Shaping a nanobody to a cyanobacterial transcriptional regulator

The surface covered by the nanobody was a largely helical face of a putative transcriptional regulator from Synechococcus sp. PCC 7502, together with an adjoining loop. It combined exposed hydrophobic side chains with charged and polar ones. The structures described here were computed, and every change in binding was a prediction rather than a measurement.

The target sequence was: MVTSHQSAKLIKELRYRLGMTQEQFAVQLGVTVSAVNRWENGKVQPSPLALRAMEYLANKDHAMADA

The starting nanobody was: QVQLVESGGGLVQAGDSLRLSCAASGRTSSIYTMAWFRQAPGKEREFVAAIAGRFEVTYYADSVRGRFTISKDNAKNTVNLRMNSLKSEDTAIYYCAAATDPRTGSVYDPEGYDYWGQGTQVTVSS

The two are predicted to dock like this:
């Protein structure tokens, strides 16, 4: 298993910018709350499909500025 | 069409570091995932590392975790693999790969990648 604390921070920041709880975020992405929690704690990386869904949410105006 | 060119391979001593680069050209905006695979003589090609999506999420094989770092330079359309604490077991031809479709179930499967470079040799002597 491979973890990344940078990815965990970016995912949490996105969720906060969207104004969502972990449960609300999970519903939007079609995943479990446990999966979101594990991502945000650096326990597991999201799949590429989940990443695409997060990118879609980020593109809904003002959600994300990338360095 | 996407073309991938690896560079940075060579002969090094165990414990040394080396940086591989993969330059992508062509329709690079269609690329979602870039990865490194390696193949030692007589062995199957094995996953090393991948980087995916706008968030640049990284994935690593257990055998390289903590020693190798994949990163992306979007300005140059380049993906890098910094390899620290090299071991003789890291000796292989290293291949860059790219995929356009995030629906693939696993970044670890070479069959999920559409484009491949020609490879660069890394040899680690003890």
């Amino acid at each position: 298993m491979v973890t990344s604390h940078q990815s965990a921070k970016l995912i949490k920041e996105l969720r906060y910018r969207l104004g969502m709880t972990q449960e609300q975020f999970a519903v939007q992405l079609g995943v479990t709350v446990s999966a979101v929690n594990r991502w945000e704690n650096g326990k597991v990386q999201p799949s590429p499909l989940a990443l695409r869904a997060m990118e879609y949410l980020a593109n809904k105006d003002h959600a994300m500025a990338d360095a | 069409q996407v073309q991938l060119v690896e560079s940075g391979g060579g002969l090094v001593q165990a414990g040394d570091s080396l940086r591989l680069s993969c330059a992508a050209s062509g329709r690079t905006s269609s690329i979602y995932t870039m990865a490194w695979f390696r193949q030692a003589p007589g062995k199957e090609r094995e996953f090393v590392a991948a980087i995916a999506g706008r968030f640049e999420v990284t994935y690593y094989a257990d055998s390289v975790r903590g020693r190798f770092t994949i990163s992306k330079d979007n300005a140059k359309n380049t993906v890098n693999l910094r390899m620290n604490s090299l071991k003789s077991e890291d000796t292989a031809i290293y291949y860059c790969a790219a995929a356009t479709d995030p629906r693939t179930g696993s970044v670890y499967d070479p069959e999920g990648y559409d484009y491949w470079g020609q490879g660069t040799q890394v040899t680690v002597s003890s």

Residues were numbered sequentially along each chain, not by an antibody scheme. Each mutant was made from, and compared with, the best design so far, termed the incumbent. All substitutions were in the binder.

The first mutant changed Tyr32 to Asn in CDR1, and predicted binding was reduced. The tyrosine had rested against target Pro48, Arg52 and Glu55, hydrogen bonding to Glu55 and the Arg52 backbone. Asparagine was probably too short to span these residues, although the mutant could not be placed reliably on the target.

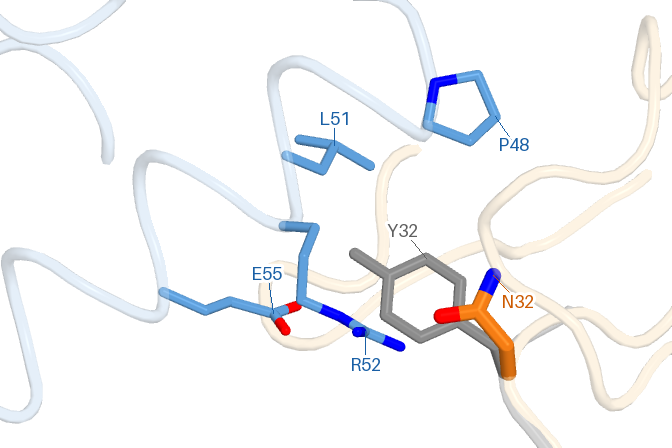
Tyr32 to Asn overlaid on the earlier pose near target Pro48, Arg52 and Glu55, with the old side chain gray, the new one orange and target residues blue. Only one of the repeated predictions is pictured each time, with dashes for its possible hydrogen bonds; the discussion ignores those that don't recur across predictions.

In CDR2, Gly53 to Ile with Phe55 to Asp scored far below the incumbent. Gly53 had only grazed target Glu55, whereas Phe55 had lain against Leu14, Met54 and Glu55. No dependable pose emerged, but a carboxylate would plausibly be unwelcome on a hydrophobic patch beside another acid.

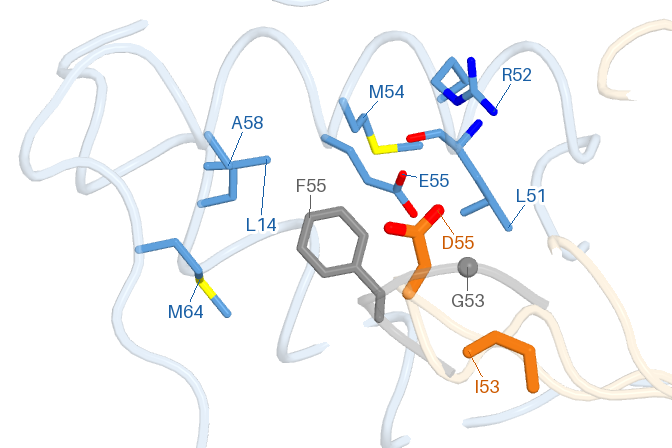
Gly53 to Ile and Phe55 to Asp overlaid on the earlier pose near target Leu14, Met54 and Glu55.

Combining Tyr32 to Ser, Phe55 to Asn and, in CDR3, Pro102 to Tyr was predicted to weaken binding greatly. Two aromatic contacts were given up along with a proline that had met target Pro48 and Arg52. The new pose was uncertain, and the loss could not be apportioned.

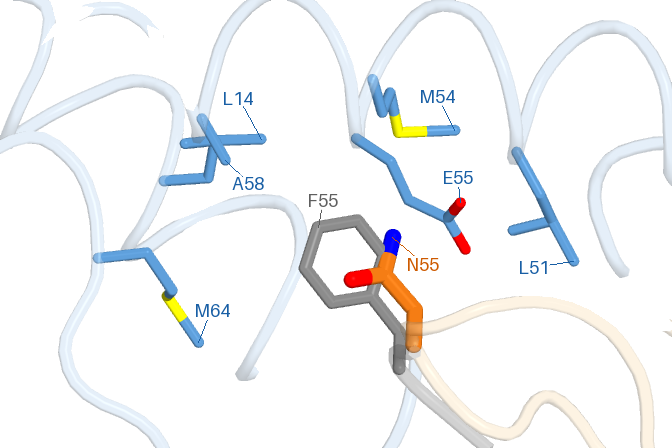
Phe55 to Asn overlaid on the earlier pose near target Leu14, Met54 and Glu55.

For Arg54 to Leu in CDR2, the predicted effect was negative. The arginine had lain along target Glu55, bonded to it through the backbone, and hydrogen bonded to Asn59. Leucine offered neither charge nor a side-chain donor, which may explain why no convincing complex was modelled.

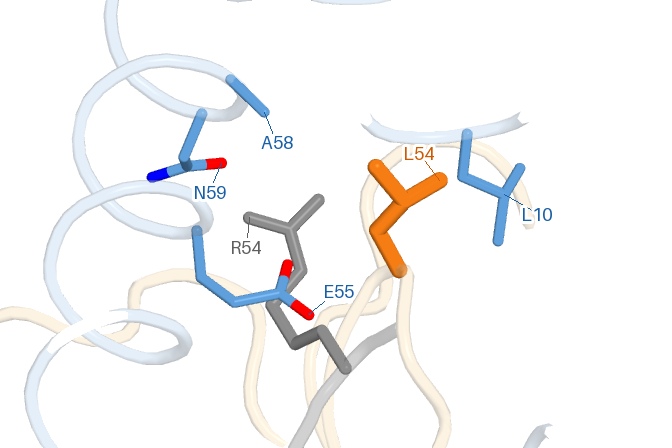
Arg54 to Leu beside target Glu55, Ala58 and Asn59.

Tyr32 to Thr, paired with Thr58 to Ser in CDR2, also reduced predicted binding. Thr58 had bonded to target Gln45 through its backbone, which serine could equally do. The missing tyrosine ring was therefore the likelier cause, though the pose was unresolved.

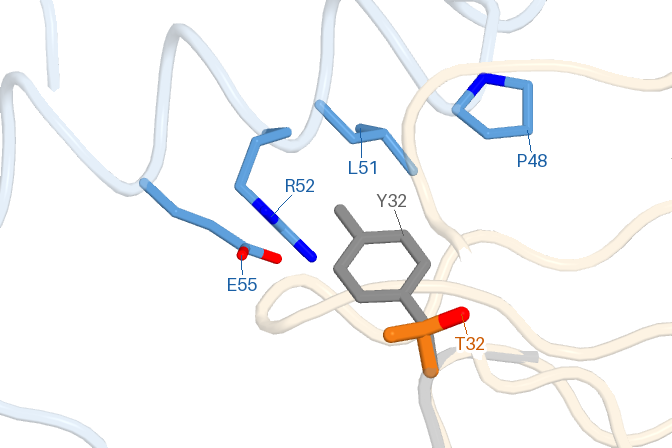
Tyr32 to Thr overlaid on the earlier pose near target Pro48, Arg52 and Glu55.

A mutant carrying Arg54 to Tyr and Phe55 to Val scored below the incumbent. It removed the positive charge near target Glu55 and shortened the side chain reaching Leu14 and Met54. Either could have mattered, and the new contacts could not be established.

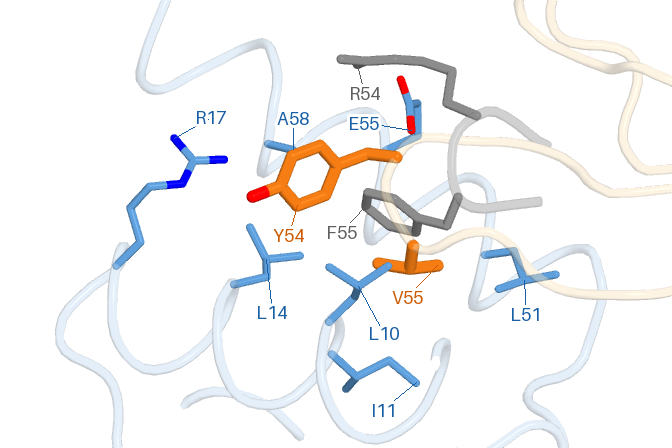
Arg54 to Tyr and Phe55 to Val near target Leu14, Glu55 and Ala58.

With Ala52 to Gly and Val57 to Ile in CDR2, plus Pro102 to Val, predicted binding was reduced. Ala52 had brushed target Leu51, and Val57 had contacted Gln45 and Leu51. These modest substitutions might have loosened the loops, but the contacts offered no clear explanation and the pose was unreliable.

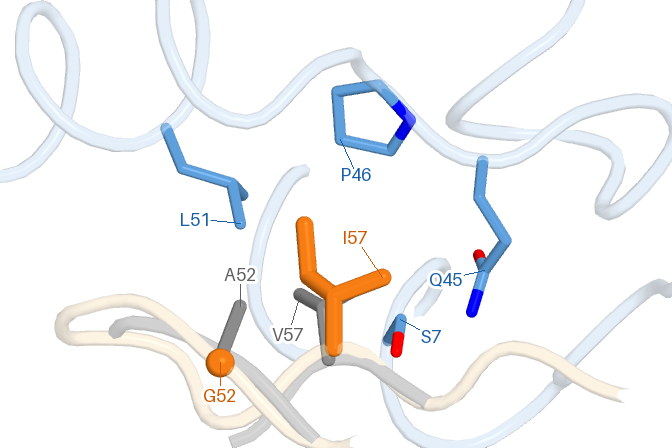
Val57 to Ile and Ala52 to Gly overlaid on the earlier pose near target Gln45, Pro46 and Leu51.

The predicted effect of Tyr32 to Ser, Thr58 to Ser and Tyr59 to Trp was strongly negative. Tyr59, in CDR2, had leaned on target Gln45 and hydrogen bonded to the Pro46 backbone. Both tyrosine hydroxyls were thus removed at once, perhaps explaining the absence of a settled pose.

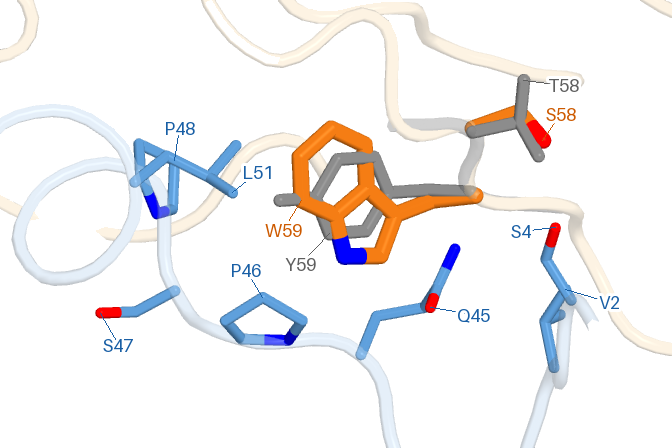
Tyr59 to Trp and Thr58 to Ser overlaid on the earlier pose near target Gln45, Pro46 and Pro48.

Arg54 to Glu, Thr58 to Asp and Pro102 to Leu together scored far below the incumbent. Reversing the charge next to target Glu55 would be expected to cause repulsion, although with three substitutions and no trustworthy pose this remained an inference.

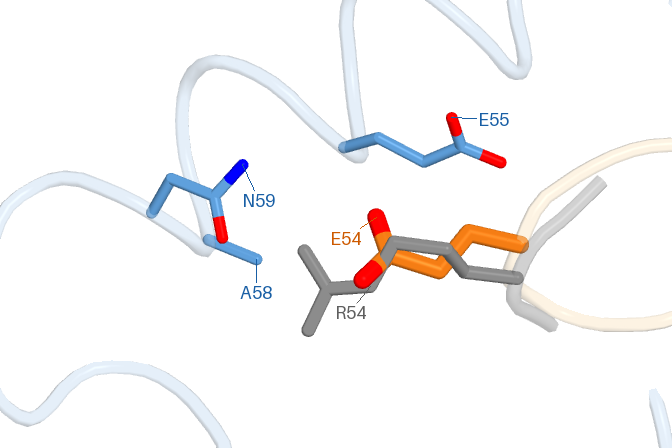
Arg54 to Glu overlaid on the earlier pose near target Glu55, Ala58 and Asn59.

Phe55 to Arg alone was predicted to weaken binding sharply, leaving the binder without a well-defined position. Although arginine might have paired with target Glu55, the result suggested that the patch at Leu14 and Met54 needed a hydrophobic partner.

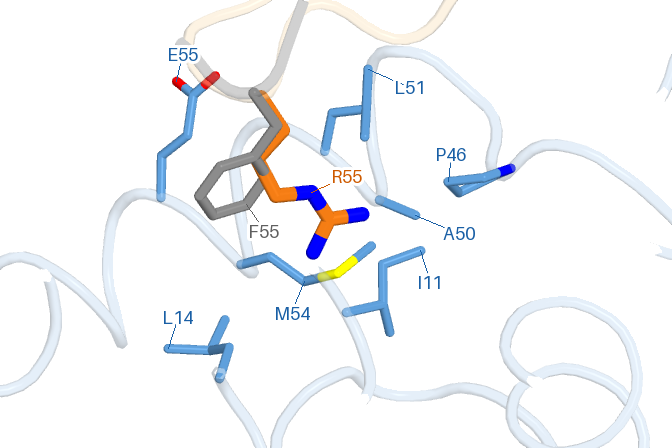
Phe55 to Arg overlaid on the earlier pose near target Leu14, Met54 and Glu55.

Gly53 to Leu improved predicted binding, and this mutant became the incumbent. Where glycine had grazed target Glu55, leucine made no persistent target contact. Its neighbours changed instead: binder Ala52 and Tyr59 settled against target Leu51, and binder Glu56 against target Leu10, while Arg54 lost its backbone bond to target Glu55. The leucine probably acted indirectly, by reseating CDR2.

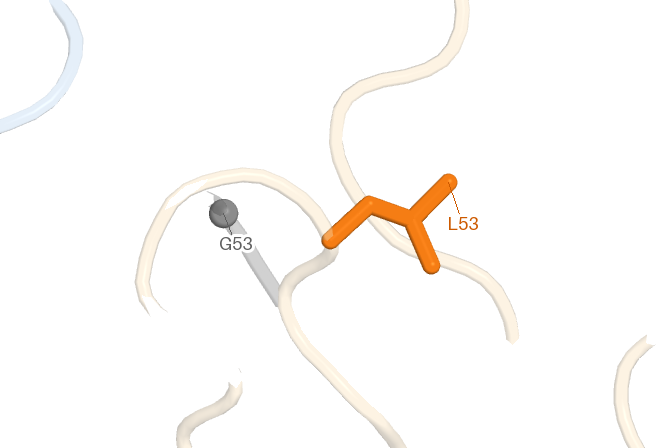
Gly53 to Leu, with the old binder overlaid on the new pose and no target residue close enough to be drawn.

On this background, Arg54 to Gln greatly reduced predicted binding. The arginine had by now formed a salt bridge with target Glu55, while touching Ala58 and bonding to Asn59. Glutamine could still donate hydrogen bonds yet gave no reliable pose, pointing to a need for arginine's charge and reach.

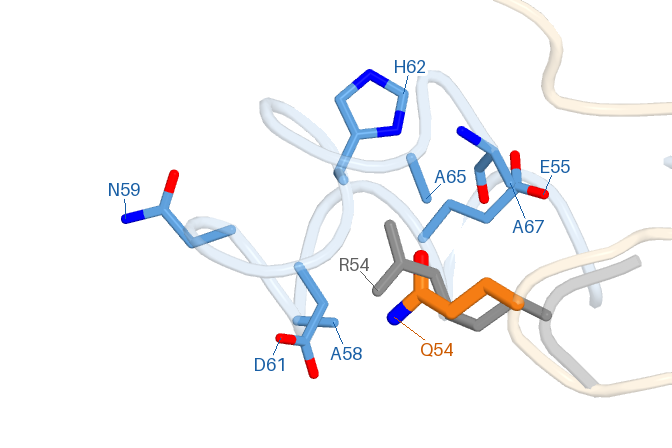
Arg54 to Gln beside target Glu55, Ala58 and Asn59.

Tyr32 to His with Tyr59 to Arg scored far below the incumbent. Tyr32 had retained contact with target Glu55, and Tyr59 had spanned Gln45, Pro48 and Leu51 while bonding to the Pro46 backbone. A flexible cation seemed a poor replacement for that ring, but the pose was doubtful and neither substitution was isolated.

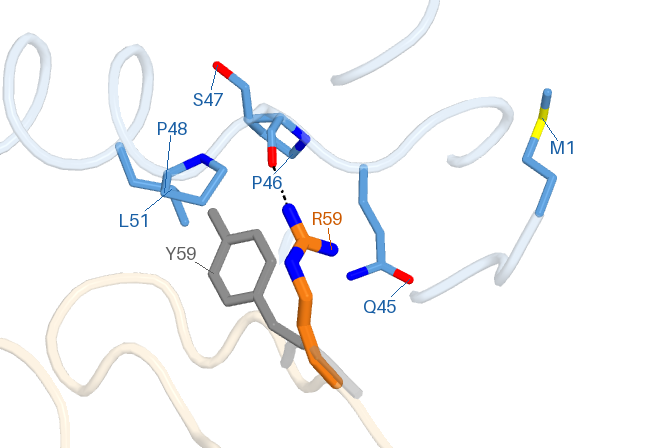
Tyr59 to Arg near target Gln45, Pro46, Pro48 and Leu51.

For Phe55 to Tyr with Val57 to Lys, the predicted effect was again strongly negative. Phe55 had been surrounded by target Leu10, Ile11, Leu14, Leu51, Met54 and Glu55, and Val57 had met Gln45 and Pro46. Burying a hydroxyl or a charge at these sites could be costly, though no firm pose was available to show it.

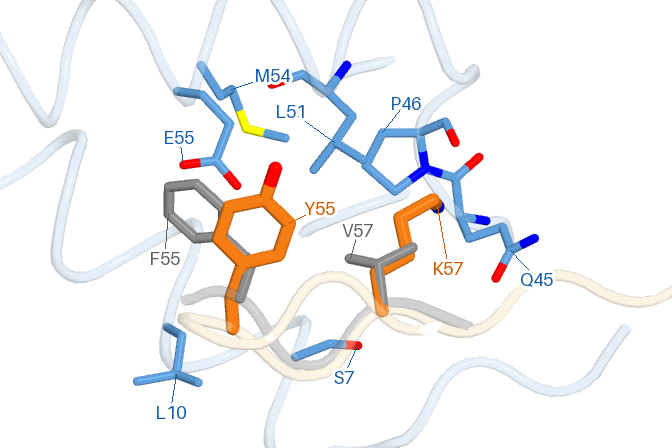
Phe55 to Tyr and Val57 to Lys overlaid on the earlier pose near target Leu10, Gln45, Pro46 and Met54.

Thr58 to Gln with Pro102 to Ser scored above the incumbent, and both were carried forward. In place of threonine's backbone bond to target Gln45, the longer glutamine touched and hydrogen bonded to target Thr3. Ser102, like the proline by this stage, only skimmed target Arg52 and Asn59. The new bond was a plausible source of the gain, but the two effects were not separated.

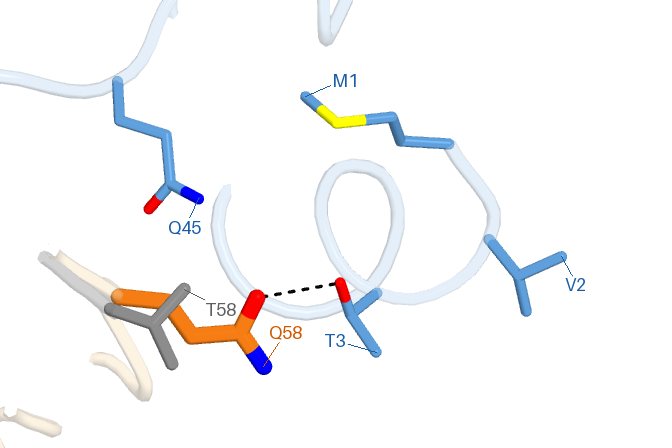
Thr58 to Gln near target Met1, Thr3 and Gln45.

Gly105 to Leu in CDR3 was predicted to strengthen binding and was retained. Glycine had scarcely reached target Pro48 and Arg52, whereas leucine lay against Arg52, whose aliphatic stem can support a hydrophobic neighbour. This apparently outweighed a lost contact between binder Tyr59 and target Ser47.

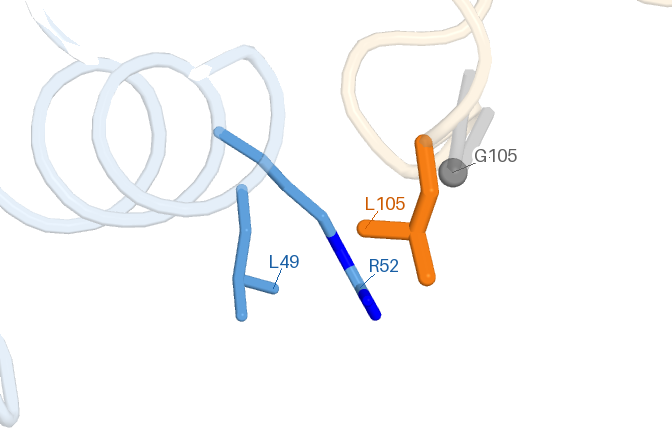
Gly105 to Leu beside target Leu49 and Arg52.

When Leu105 was changed to Phe, predicted binding was reduced. The ring still met target Arg52, but binder Tyr32 lost contact with target Glu55, and binder Arg103 lost a backbone hydrogen bond to target Arg52. The added bulk seemed to displace neighbouring contacts, so leucine stayed.

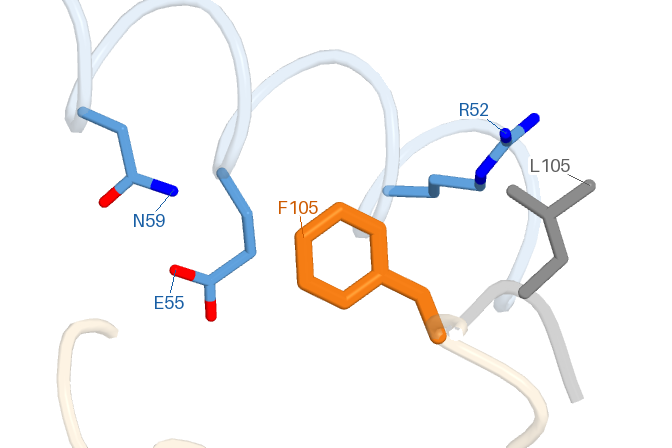
Leu105 to Phe, with the old binder overlaid on the new pose, near target Arg52, Glu55 and Asn59.

The CDR2 substitutions Glu56 to Asn, Val57 to Leu and Gln58 to Glu had a positive predicted effect, and all were kept. Whereas Glu56 had lain against target Leu10, Asn56 hydrogen bonded to Gln6 and, through its backbone, to Ser7. Leu57 contacted target Ser7 and Pro46 instead of Gln45 and Pro46. Gln58 had by then only grazed target Gln45, and Glu58 restored the backbone bond to it. Binder Phe55 gained a backbone bond to target Ser7 and contact with Leu51, and Tyr59 met target Gln45, although Arg103 lost its bond to target Arg52. The loop as a whole appeared to fit the target's first helix more closely.

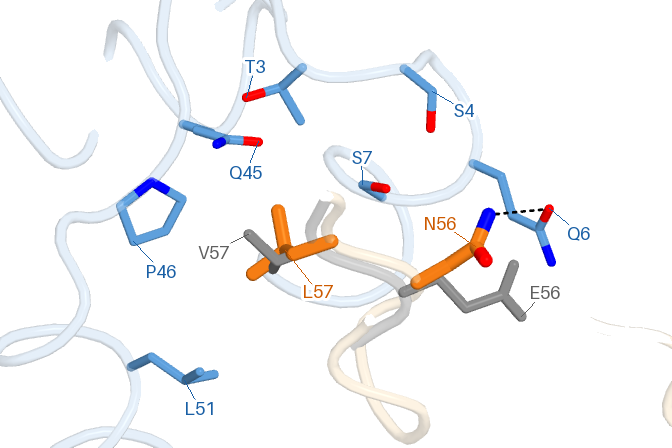
Val57 to Leu and Glu56 to Asn near target Gln6, Ser7, Gln45 and Pro46.

Asn56 to His with Leu57 back to Val scored below the incumbent. Histidine kept the hydrogen bond to target Gln6 and touched Leu10, but the backbone bond to Ser7 disappeared, and valine met Gln45 rather than Ser7. Binder Phe55 also lost target Leu51, and Leu105 lost target Glu55. This suggested that the closer fit had depended on Asn56, Leu57 or both.

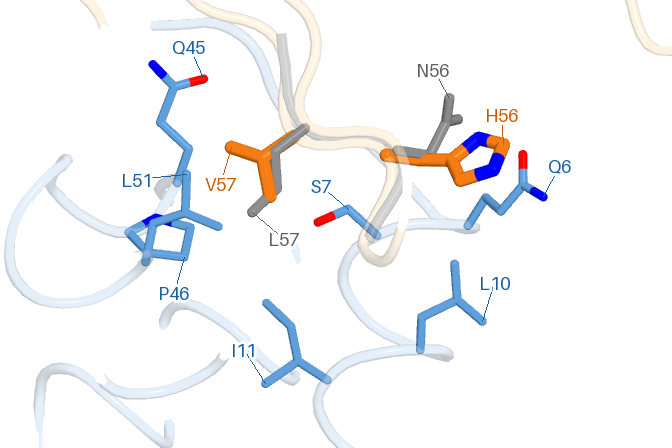
Leu57 to Val and Asn56 to His near target Gln6, Ser7, Leu10 and Pro46.

The best design therefore differed from the start by Leu53, Asn56, Leu57, Glu58, Ser102 and Leu105. Its predicted binding was greatly improved, and its interface was modelled with confidence.

Its sequence was: QVQLVESGGGLVQAGDSLRLSCAASGRTSSIYTMAWFRQAPGKEREFVAAIALRFNLEYYADSVRGRFTISKDNAKNTVNLRMNSLKSEDTAIYYCAAATDSRTLSVYDPEGYDYWGQGTQVTVSS

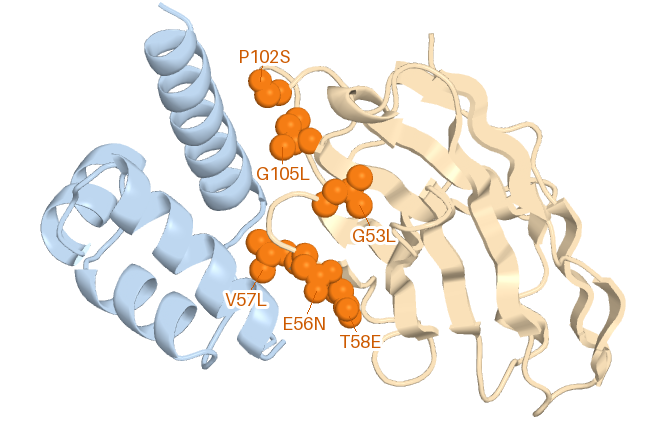
The final complex, with the target pale blue, the binder pale orange and side chains that differ from the start as orange spheres.

The predictions favored an interface centred on CDR2, with Phe55 in the target's hydrophobic patch of Leu10, Ile11, Leu14, Leu51 and Met54, and the long, cationic Arg54 engaging target Glu55 and Asn59. Tyrosines were preferred at binder position 32, against target Glu55 and Asn59, and position 59, against target Gln45, Pro46 and Leu51, although the latter was never replaced alone. Around this core, the models favored Leu53 as an apparent support for the loop, a compact polar residue at 56 with leucine at 57 facing target Gln6 and Ser7, and leucine at 105 against target Arg52. Position 58 held target Gln45 through its backbone and accepted different side chains, while the small, polar Ser102 bonded to target Asn59. The predictions argued against charged, polar or smaller residues at 55, loss of the positive charge at 54, short side chains at 32 and an aromatic ring at 105.